Q: What surface does this nanobody cover on its target, an ASCH domain-containing protein from Parachlamydia acanthamoebae?

Target: MLDINVEDQFFKLIKQGKKTVEGRLAKSKFLNLAPGDCLRINNQLIVFVQRVDCYPFFRDMLFHEGLKNVLPGCASLDEGENIYYRFYSREDEKKFGVIAVKLKLE

Starting nanobody: QVQLAESGGGLVQPGGSLRLSCSASGGTFGIFLMGWYRQAPGKQRELVASINLDVEDGTNYADSVKGRFTISRDNVEKRVYLEMNNLKPEDTAVYYCNARAEGSQYWGQGTQVTVSS

Predicted starting complex, target first:
Amino acid sequence: MLDINVEDQFFKLIKQGKKTVEGRLAKSKFLNLAPGDCLRINNQLIVFVQRVDCYPFFRDMLFHEGLKNVLPGCASLDEGENIYYRFYSREDEKKFGVIAVKLKLE
Amino acid sequence: QVQLAESGGGLVQPGGSLRLSCSASGGTFGIFLMGWYRQAPGKQRELVASINLDVEDGTNYADSVKGRFTISRDNVEKRVYLEMNNLKPEDTAVYYCNARAEGSQYWGQGTQVTVSS
């Protein structure tokens, strides 16, 4: 079981079933995730990994996974991309790539 | 579509070395990330090393293999190598090649590495 922290606004969207995909840099613990694995989010919510896919850039992930599924309420790919760059550098994105984790509640 | 062919596994004594090779064939256009995972009996599969084929310094290693293992790529073909030095019994596992394109991934059949005295 992998423990992760998610900012409160996104955590609420996960609990509501609105945010179904979690995006991270494709490195370390996240590349070890497989379908059926468990995540514990903010030491409160346990979810299951439904699938895992990688992309060269966050913008690719947002497009292919669906902006609504990754960042519900976000108006555009540009805005979504900028949200991710608040947390991750473009250098690290280029170096590692991005991983999308499809979440299943329960 | 994409087929991964692994080679180089075997039996080696502690402190020994092995070199794994993986080649991708078929529809390999768009593959940007390749790497090695391993799975020991009774353990979960874990990342060993990965390399981003589109950048100069896009390597990533598990902490347990840093300084001992080196991932590298062929400049011409979709081929990666894992040079494993100073092998330890805890490195014993089936090693799987993995290749990723946008929203897709492919696995090799695996090659056994056994480190035993």

A: It covers a strand and loop at target Cys54, Tyr55 and Pro56, with helical patches around Leu31, Asp60 and His64, and Lys94 to Phe96. Nanobody CDR1 and CDR3 meet the strand, CDR2 reaches Lys94, and the framework lies against Leu31. Numbering is sequential along each chain, not by an antibody scheme. All structures and binding changes here are computed, not observed.

Q: The starting nanobody is the baseline until a round improves on it. Does Val55→Glu/Glu102→Arg disrupt its association with the target?

A: Yes, predicted association is severely disrupted. In CDR2, Glu55 lies against target Lys94 as valine does. In CDR3, Arg102 replaces a like-charge pairing with target Asp60 by a salt bridge, but loses the His64 hydrogen bond and Pro56 contact. Those losses may outweigh the bridge, though either substitution could be responsible.

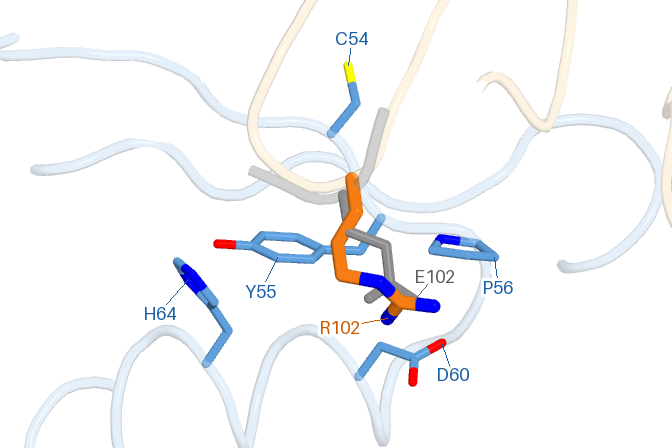
Glu102→Arg near target Pro56, Asp60 and His64, with the old side chain gray, the new one orange and target residues blue. In every panel, a dashed line is a polar contact in that particular model; some don't hold up in repeat predictions, and the text doesn't count them.

Q: What does Asp57→Trp/Gly58→Gln/Arg100→Trp do to affinity?

A: It lowers predicted affinity sharply, leaving no reliable pose. In the baseline, CDR2 residues 57 and 58 only graze target Lys95, while CDR3 Arg100 rests on target Leu31 and Cys54. The added bulk may not fit.

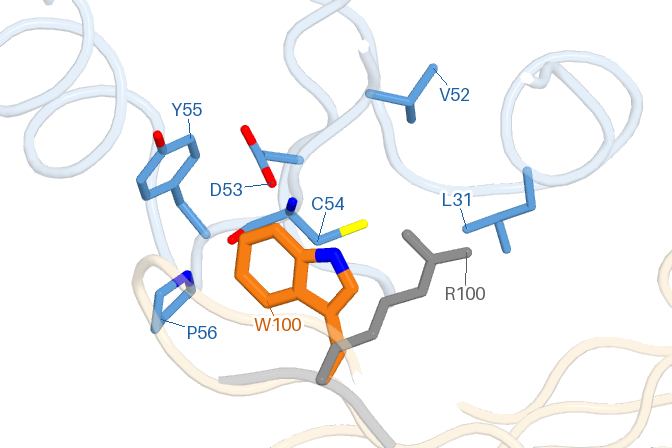
Arg100→Trp, overlaid on the baseline pose, near target Leu31 and Cys54.

Q: Imagine a version differing only by Leu33→His/Arg100→Glu. How does its affinity compare?

A: It is predicted to be far lower, with no dependable placement. CDR1 Leu33 originally brushes target Cys54 and Phe96. Polar histidine there, and glutamate in place of Arg100 against Leu31 and Cys54, may suit this largely nonpolar patch poorly.

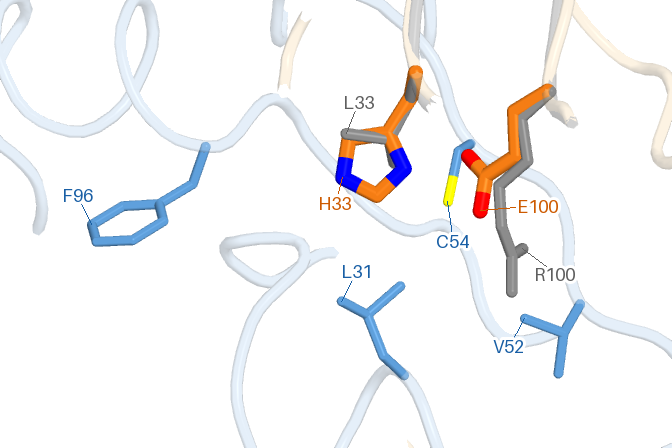
Leu33→His/Arg100→Glu, overlaid on the baseline pose, near target Leu31, Cys54 and Phe96.

Q: Does Ser50→Asn/Asp57→Val favour or disfavour binding?

A: It disfavours predicted binding. CDR2 Asn50 trades a faint touch on target Leu31 for a hydrogen bond to the Lys95 backbone, and Val57 skims Lys94 instead of Lys95. The pose shifts, making new contacts but pulling framework Tyr37 and Leu47 off target Leu31, and CDR1 Phe32 off Cys54, which probably costs more.

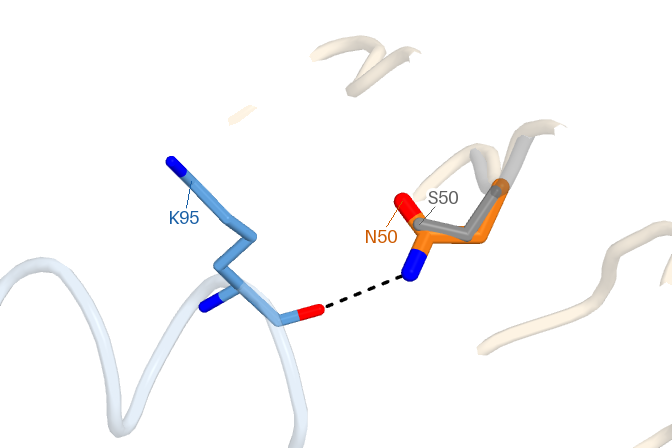
Ser50→Asn near target Lys95, with the old binder overlaid on the new pose.

Q: Does the Thr59→Val/Glu102→Phe variant bind more tightly than the baseline?

A: No, about as tightly, by prediction. CDR2 position 59 stays marginal, near target Phe96. Phe102 lies against target Asp60 and His64, removing the like-charge pairing but also the hydrogen bond and the packing on Tyr55 and Pro56. Gains and losses may cancel.

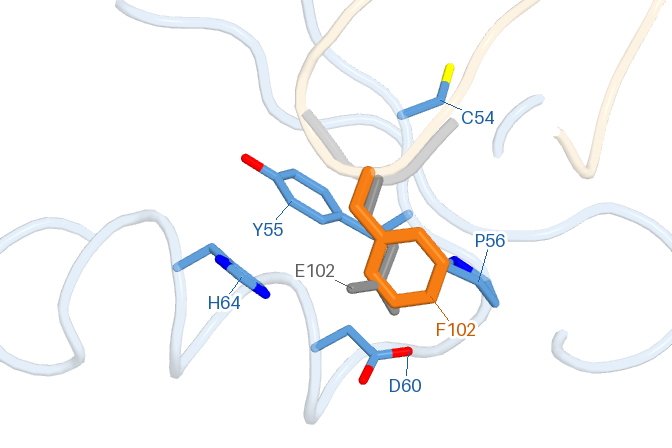
Glu102→Phe near target Tyr55, Pro56, Asp60 and His64.

Q: Assess whether Leu33→Ile/Asp57→Thr/Gly58→His damages binding.

A: It does; predicted binding suffers badly, and no pose is trustworthy. The original residues only brush target Cys54, Phe96 and Lys95, so lost contacts explain little. Replacing glycine might strain CDR2.

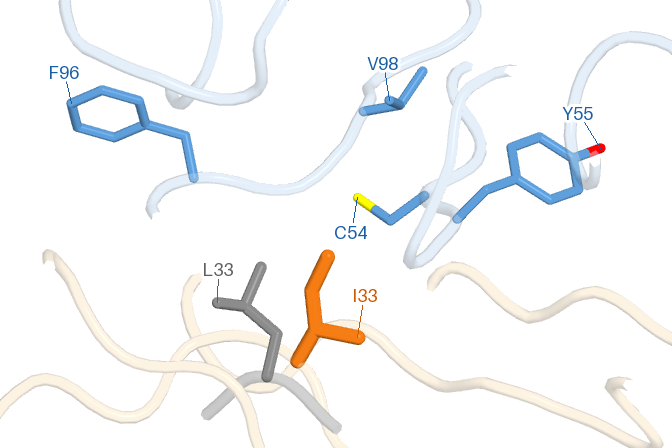
Leu33→Ile near target Cys54 and Phe96.

Q: Does Ala101→Ile/Glu102→Trp disrupt association?

A: Yes, predicted association is heavily disrupted, with no settled pose. Ala101 originally grazes target Cys54, and Glu102 hydrogen-bonds to His64. Two larger residues may crowd CDR3 just where neighbouring Gly103 pairs with the target's Cys54 backbone.

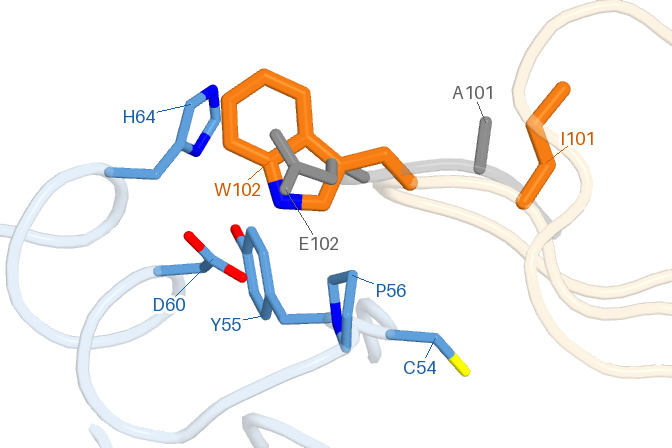
Ala101→Ile/Glu102→Trp near target Cys54, Tyr55, Asp60 and His64.

Q: What does Leu33→Val/Ser104→Asn do to affinity?

A: Predicted affinity drops steeply, and the placement is uncertain. Baseline Leu33 only skims target Cys54 and Phe96, as CDR3 Ser104 does target Asp53. Such light contacts do not explain the drop.

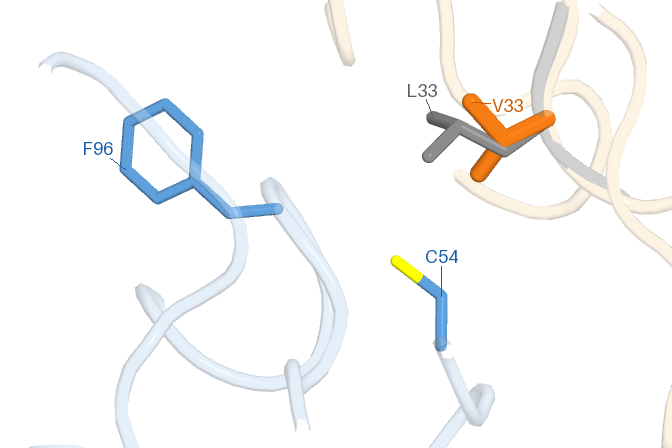
Leu33→Val, overlaid on the baseline pose, near target Cys54 and Phe96.

Q: Imagine the baseline with only Phe29→Ser/Arg100→Phe. How does it compare?

A: Its predicted affinity is higher, so it becomes the baseline. CDR1 position 29 has no steady target contact either way. Phe100 lies on target Asp53 and Cys54, where arginine meets Leu31 and Cys54, and nanobody Leu33 now settles against Cys54 too. An uncharged ring plausibly covers this strand better, though Ser29 may help indirectly.

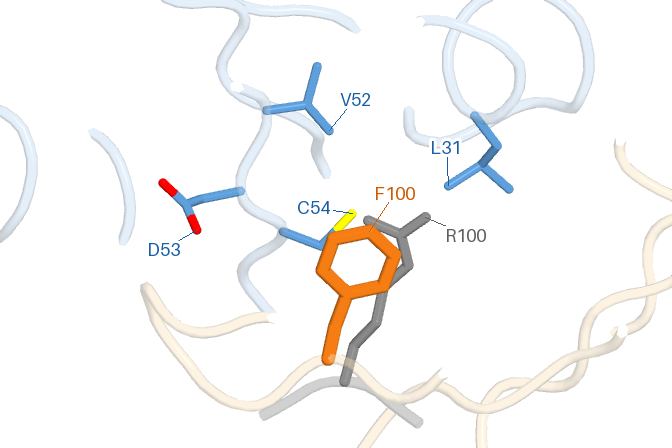
Arg100→Phe near target Leu31, Asp53 and Cys54.

Q: Does Leu33→Ile/Asn52→Trp favour or disfavour binding?

A: It disfavours binding in the prediction. Ile33 keeps the contact with target Cys54. CDR2 Asn52 lightly touches target Lys94 through Gly97, whereas tryptophan lies on target Val52 and hydrogen-bonds to its backbone in a different pose. The large ring may not fit the original arrangement.

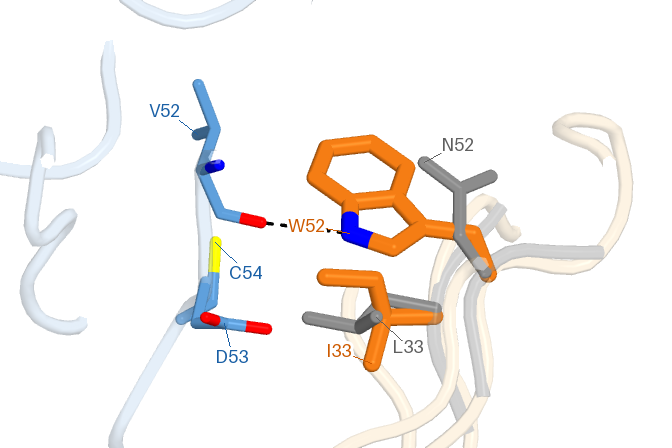
Leu33→Ile/Asn52→Trp near target Val52 and Cys54, with the old binder overlaid on the new pose.

Q: Does the Leu33→Phe/Ser50→Val variant bind more tightly?

A: No, it is expected to bind about as tightly. Phe33 extends from target Cys54 to Tyr55 and Pro56, and position 50 moves from grazing Leu31 to resting on Cys54. This nonpolar packing comes in a different pose and brings no net gain.

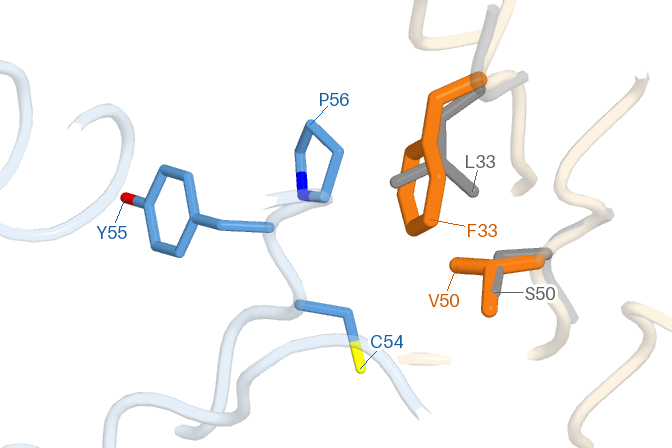
Leu33→Phe/Ser50→Val near target Cys54, Tyr55 and Pro56, with the old binder overlaid on the new pose.

Q: Assess whether Asp54→Asn/Ser104→Ala damages binding.

A: It doesn't; predicted binding improves, and both substitutions join the baseline. CDR2 position 54 goes from no steady contact to brushing target Pro56, while Ala104 skims target Asp53 as serine does. Removing a negative charge or a hydroxyl might make burial easier, but the contacts reveal little.

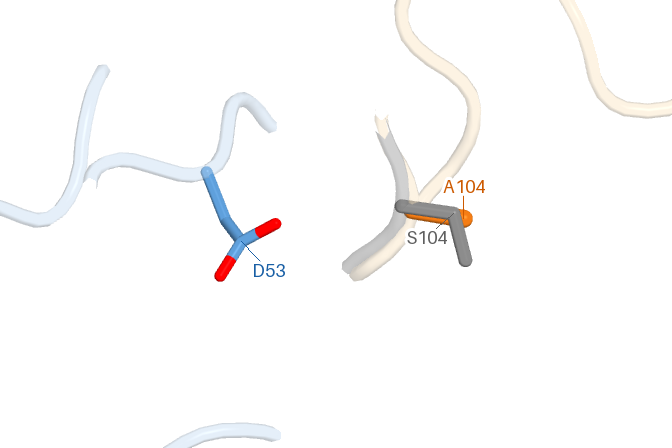
Ser104→Ala near target Asp53.

Q: Does Leu33→Ile/Val55→Pro disrupt association?

A: Yes, predicted association is greatly disrupted. The pose changes, with Ile33 meeting target Asp53 as well as Cys54, and Pro55 giving up valine's contact with Lys94. Proline restricts the backbone and may reshape CDR2 awkwardly in this sequence.

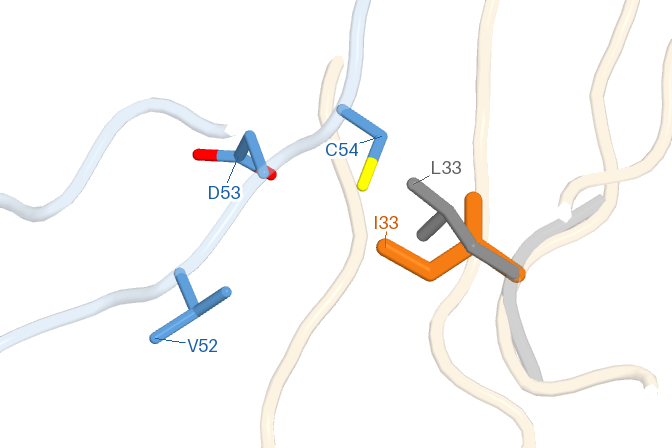
Leu33→Ile near target Asp53 and Cys54, with the old binder overlaid on the new pose.

Q: What does Leu33→Ile/Val55→Pro/Ala104→Thr do to affinity?

A: Nothing meaningful; predicted affinity holds steady. Ile33 stays on target Cys54 and Pro55 leaves Lys94, while nanobody Asn52 moves its hydrogen bond from the Lys94 backbone to that of Phe96. Thr104 alone separates this from the previous variant, so it offsets that loss, although its faint touch on target Asp53 does not show how.

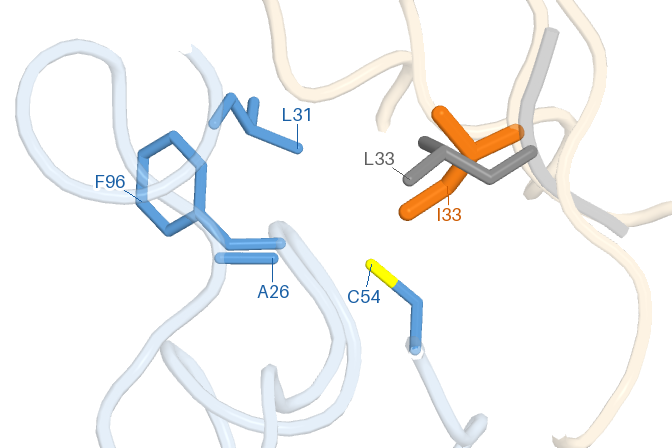
Leu33→Ile near target Leu31, Cys54 and Phe96.

Q: Imagine a version differing only by Phe32→Ser/Leu33→Phe/Val55→Ile. How does it compare?

A: Predicted affinity is much lower, with no credible pose. In the baseline, Phe32 spans target Cys54, Tyr55 and Pro56, Leu33 meets Cys54, and Val55 meets Lys94. Small, polar serine cannot supply the ring's coverage, a plausible cause that this combination does not isolate.

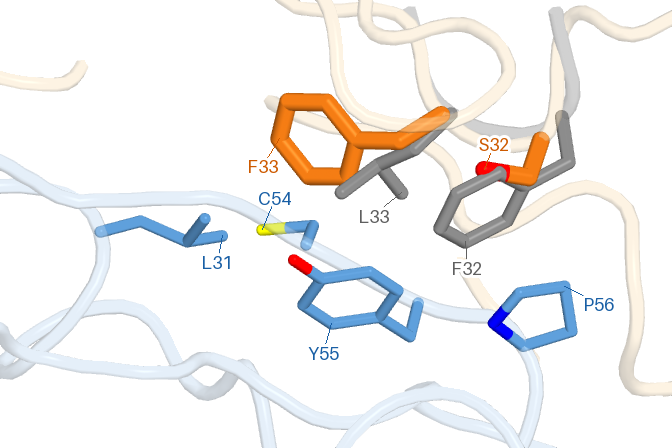
Phe32→Ser/Leu33→Phe, overlaid on the baseline pose, near target Cys54, Tyr55 and Pro56.

Q: Does Phe32→Tyr/Leu33→Phe favour or disfavour binding?

A: It strongly disfavours predicted binding. In a different pose, Tyr32 leaves target Cys54 and Tyr55, lies on Pro56 and Phe57, and hydrogen-bonds to Asp60. Phe33 spreads from Cys54 over the vacated patch. Since Phe33 is tolerated alongside Val50, the new hydroxyl or the two adjacent rings may be the difficulty.

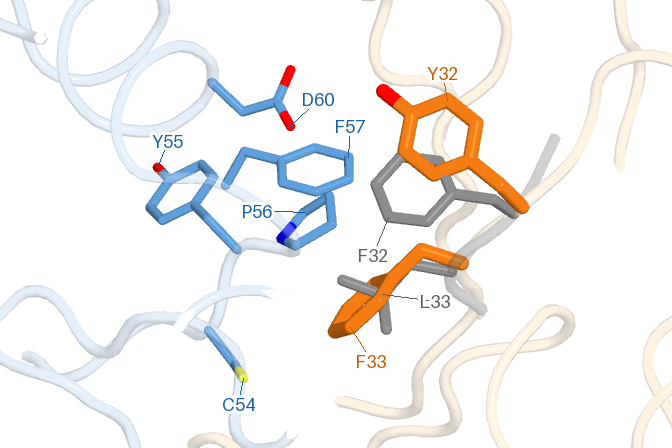
Phe32→Tyr/Leu33→Phe near target Cys54, Pro56, Phe57 and Asp60, with the old binder overlaid on the new pose.

Q: Does the Asn54→Asp/Phe100→Arg/Ala104→Thr variant bind more tightly?

A: No, far less tightly, by prediction. Asp54 loses the light touch on target Pro56, Arg100 returns to Leu31 and Cys54 in place of Asp53 and Cys54, and Thr104 still grazes Asp53. Restoring both charges probably undoes earlier gains, which Ser29 does not preserve.

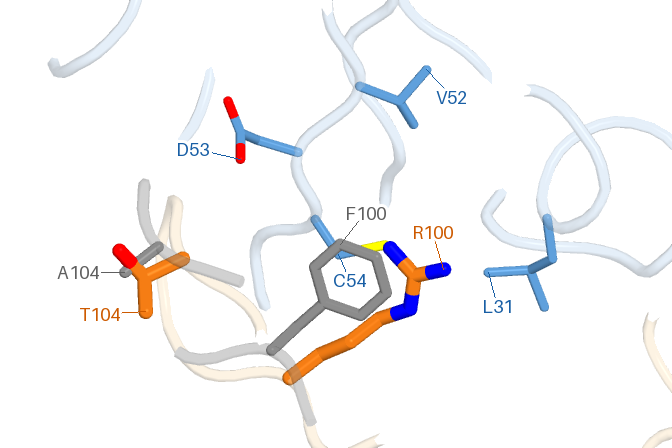
Phe100→Arg/Ala104→Thr near target Leu31, Asp53 and Cys54.

Q: Assess whether Leu33→Ile/Val55→Pro/Asp57→Gly damages binding.

A: It doesn't; predicted binding improves, making this the baseline. Ile33 holds target Cys54, Pro55 leaves Lys94, and position 57 still brushes Lys95. Nanobody Asn52 trades hydrogen bonds to the Lys94 and Lys95 backbones for one to Phe96, and Leu47 moves its packing from target Leu31 to Asn32. Gly57 alone distinguishes this from the much poorer Leu33→Ile/Val55→Pro variant; its flexibility may let CDR2 accommodate proline.

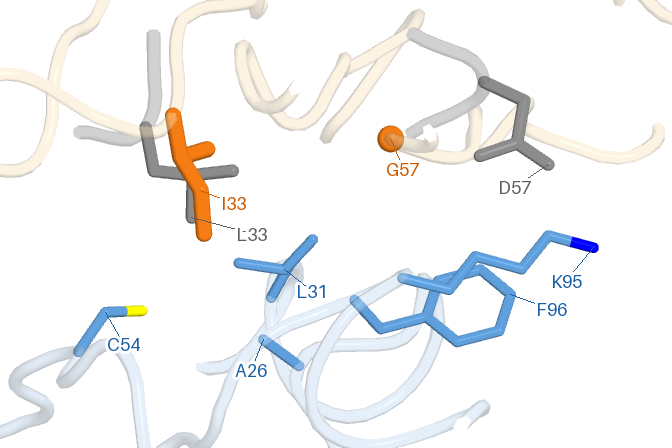
Leu33→Ile and Asp57→Gly near target Cys54, Lys95 and Phe96.

Q: Which design is best overall?

A: That last baseline, carrying Phe29→Ser/Leu33→Ile/Asp54→Asn/Val55→Pro/Asp57→Gly/Arg100→Phe/Ser104→Ala. Its interface is confidently modelled, and it is predicted to bind far better than the start.

Final nanobody: QVQLAESGGGLVQPGGSLRLSCSASGGTSGIFIMGWYRQAPGKQRELVASINLNPEGGTNYADSVKGRFTISRDNVEKRVYLEMNNLKPEDTAVYYCNAFAEGAQYWGQGTQVTVSS

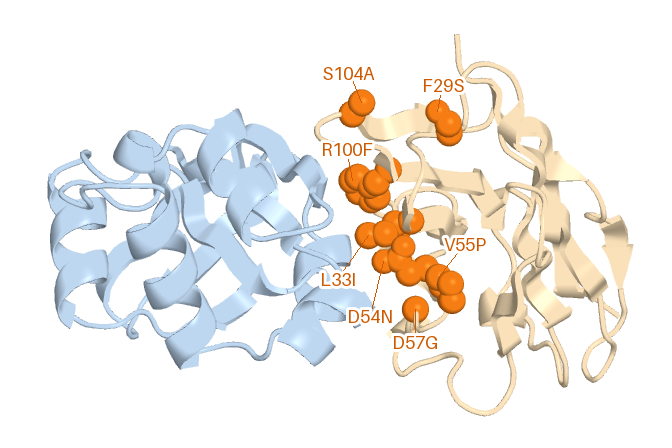
The final complex, with the target pale blue, the binder pale orange and side chains differing from the start as orange spheres.

Q: What does this target want from a binder?

A: The predictions favour nonpolar cover around target Cys54, supplied by nanobody Phe32, Ile33 and Phe100, with Gly103 pairing to the strand's backbone. Nanobody Glu102 reaches target Tyr55, Pro56 and His64 despite the nearby Asp60, and phenylalanine also appears tolerable there.

Along target Lys94 to Phe96, they favour compact, neutral CDR2 residues: Asn52, Asn54 and Gly58 hydrogen-bond to the backbone, and Pro55 does best with Gly57. Framework Tyr37, Leu47 and Asn60 hold the target's Ala26 to Asn32 stretch through packing and bonds to its backbone.

The predictions caution against replacing nanobody Phe32 or Gly58, placing a charge at 100, or using tryptophan at 52, 57, 100 or 102, though each comes with other substitutions. A new salt bridge or hydrogen bond is no assurance of better predicted binding when established contacts are lost.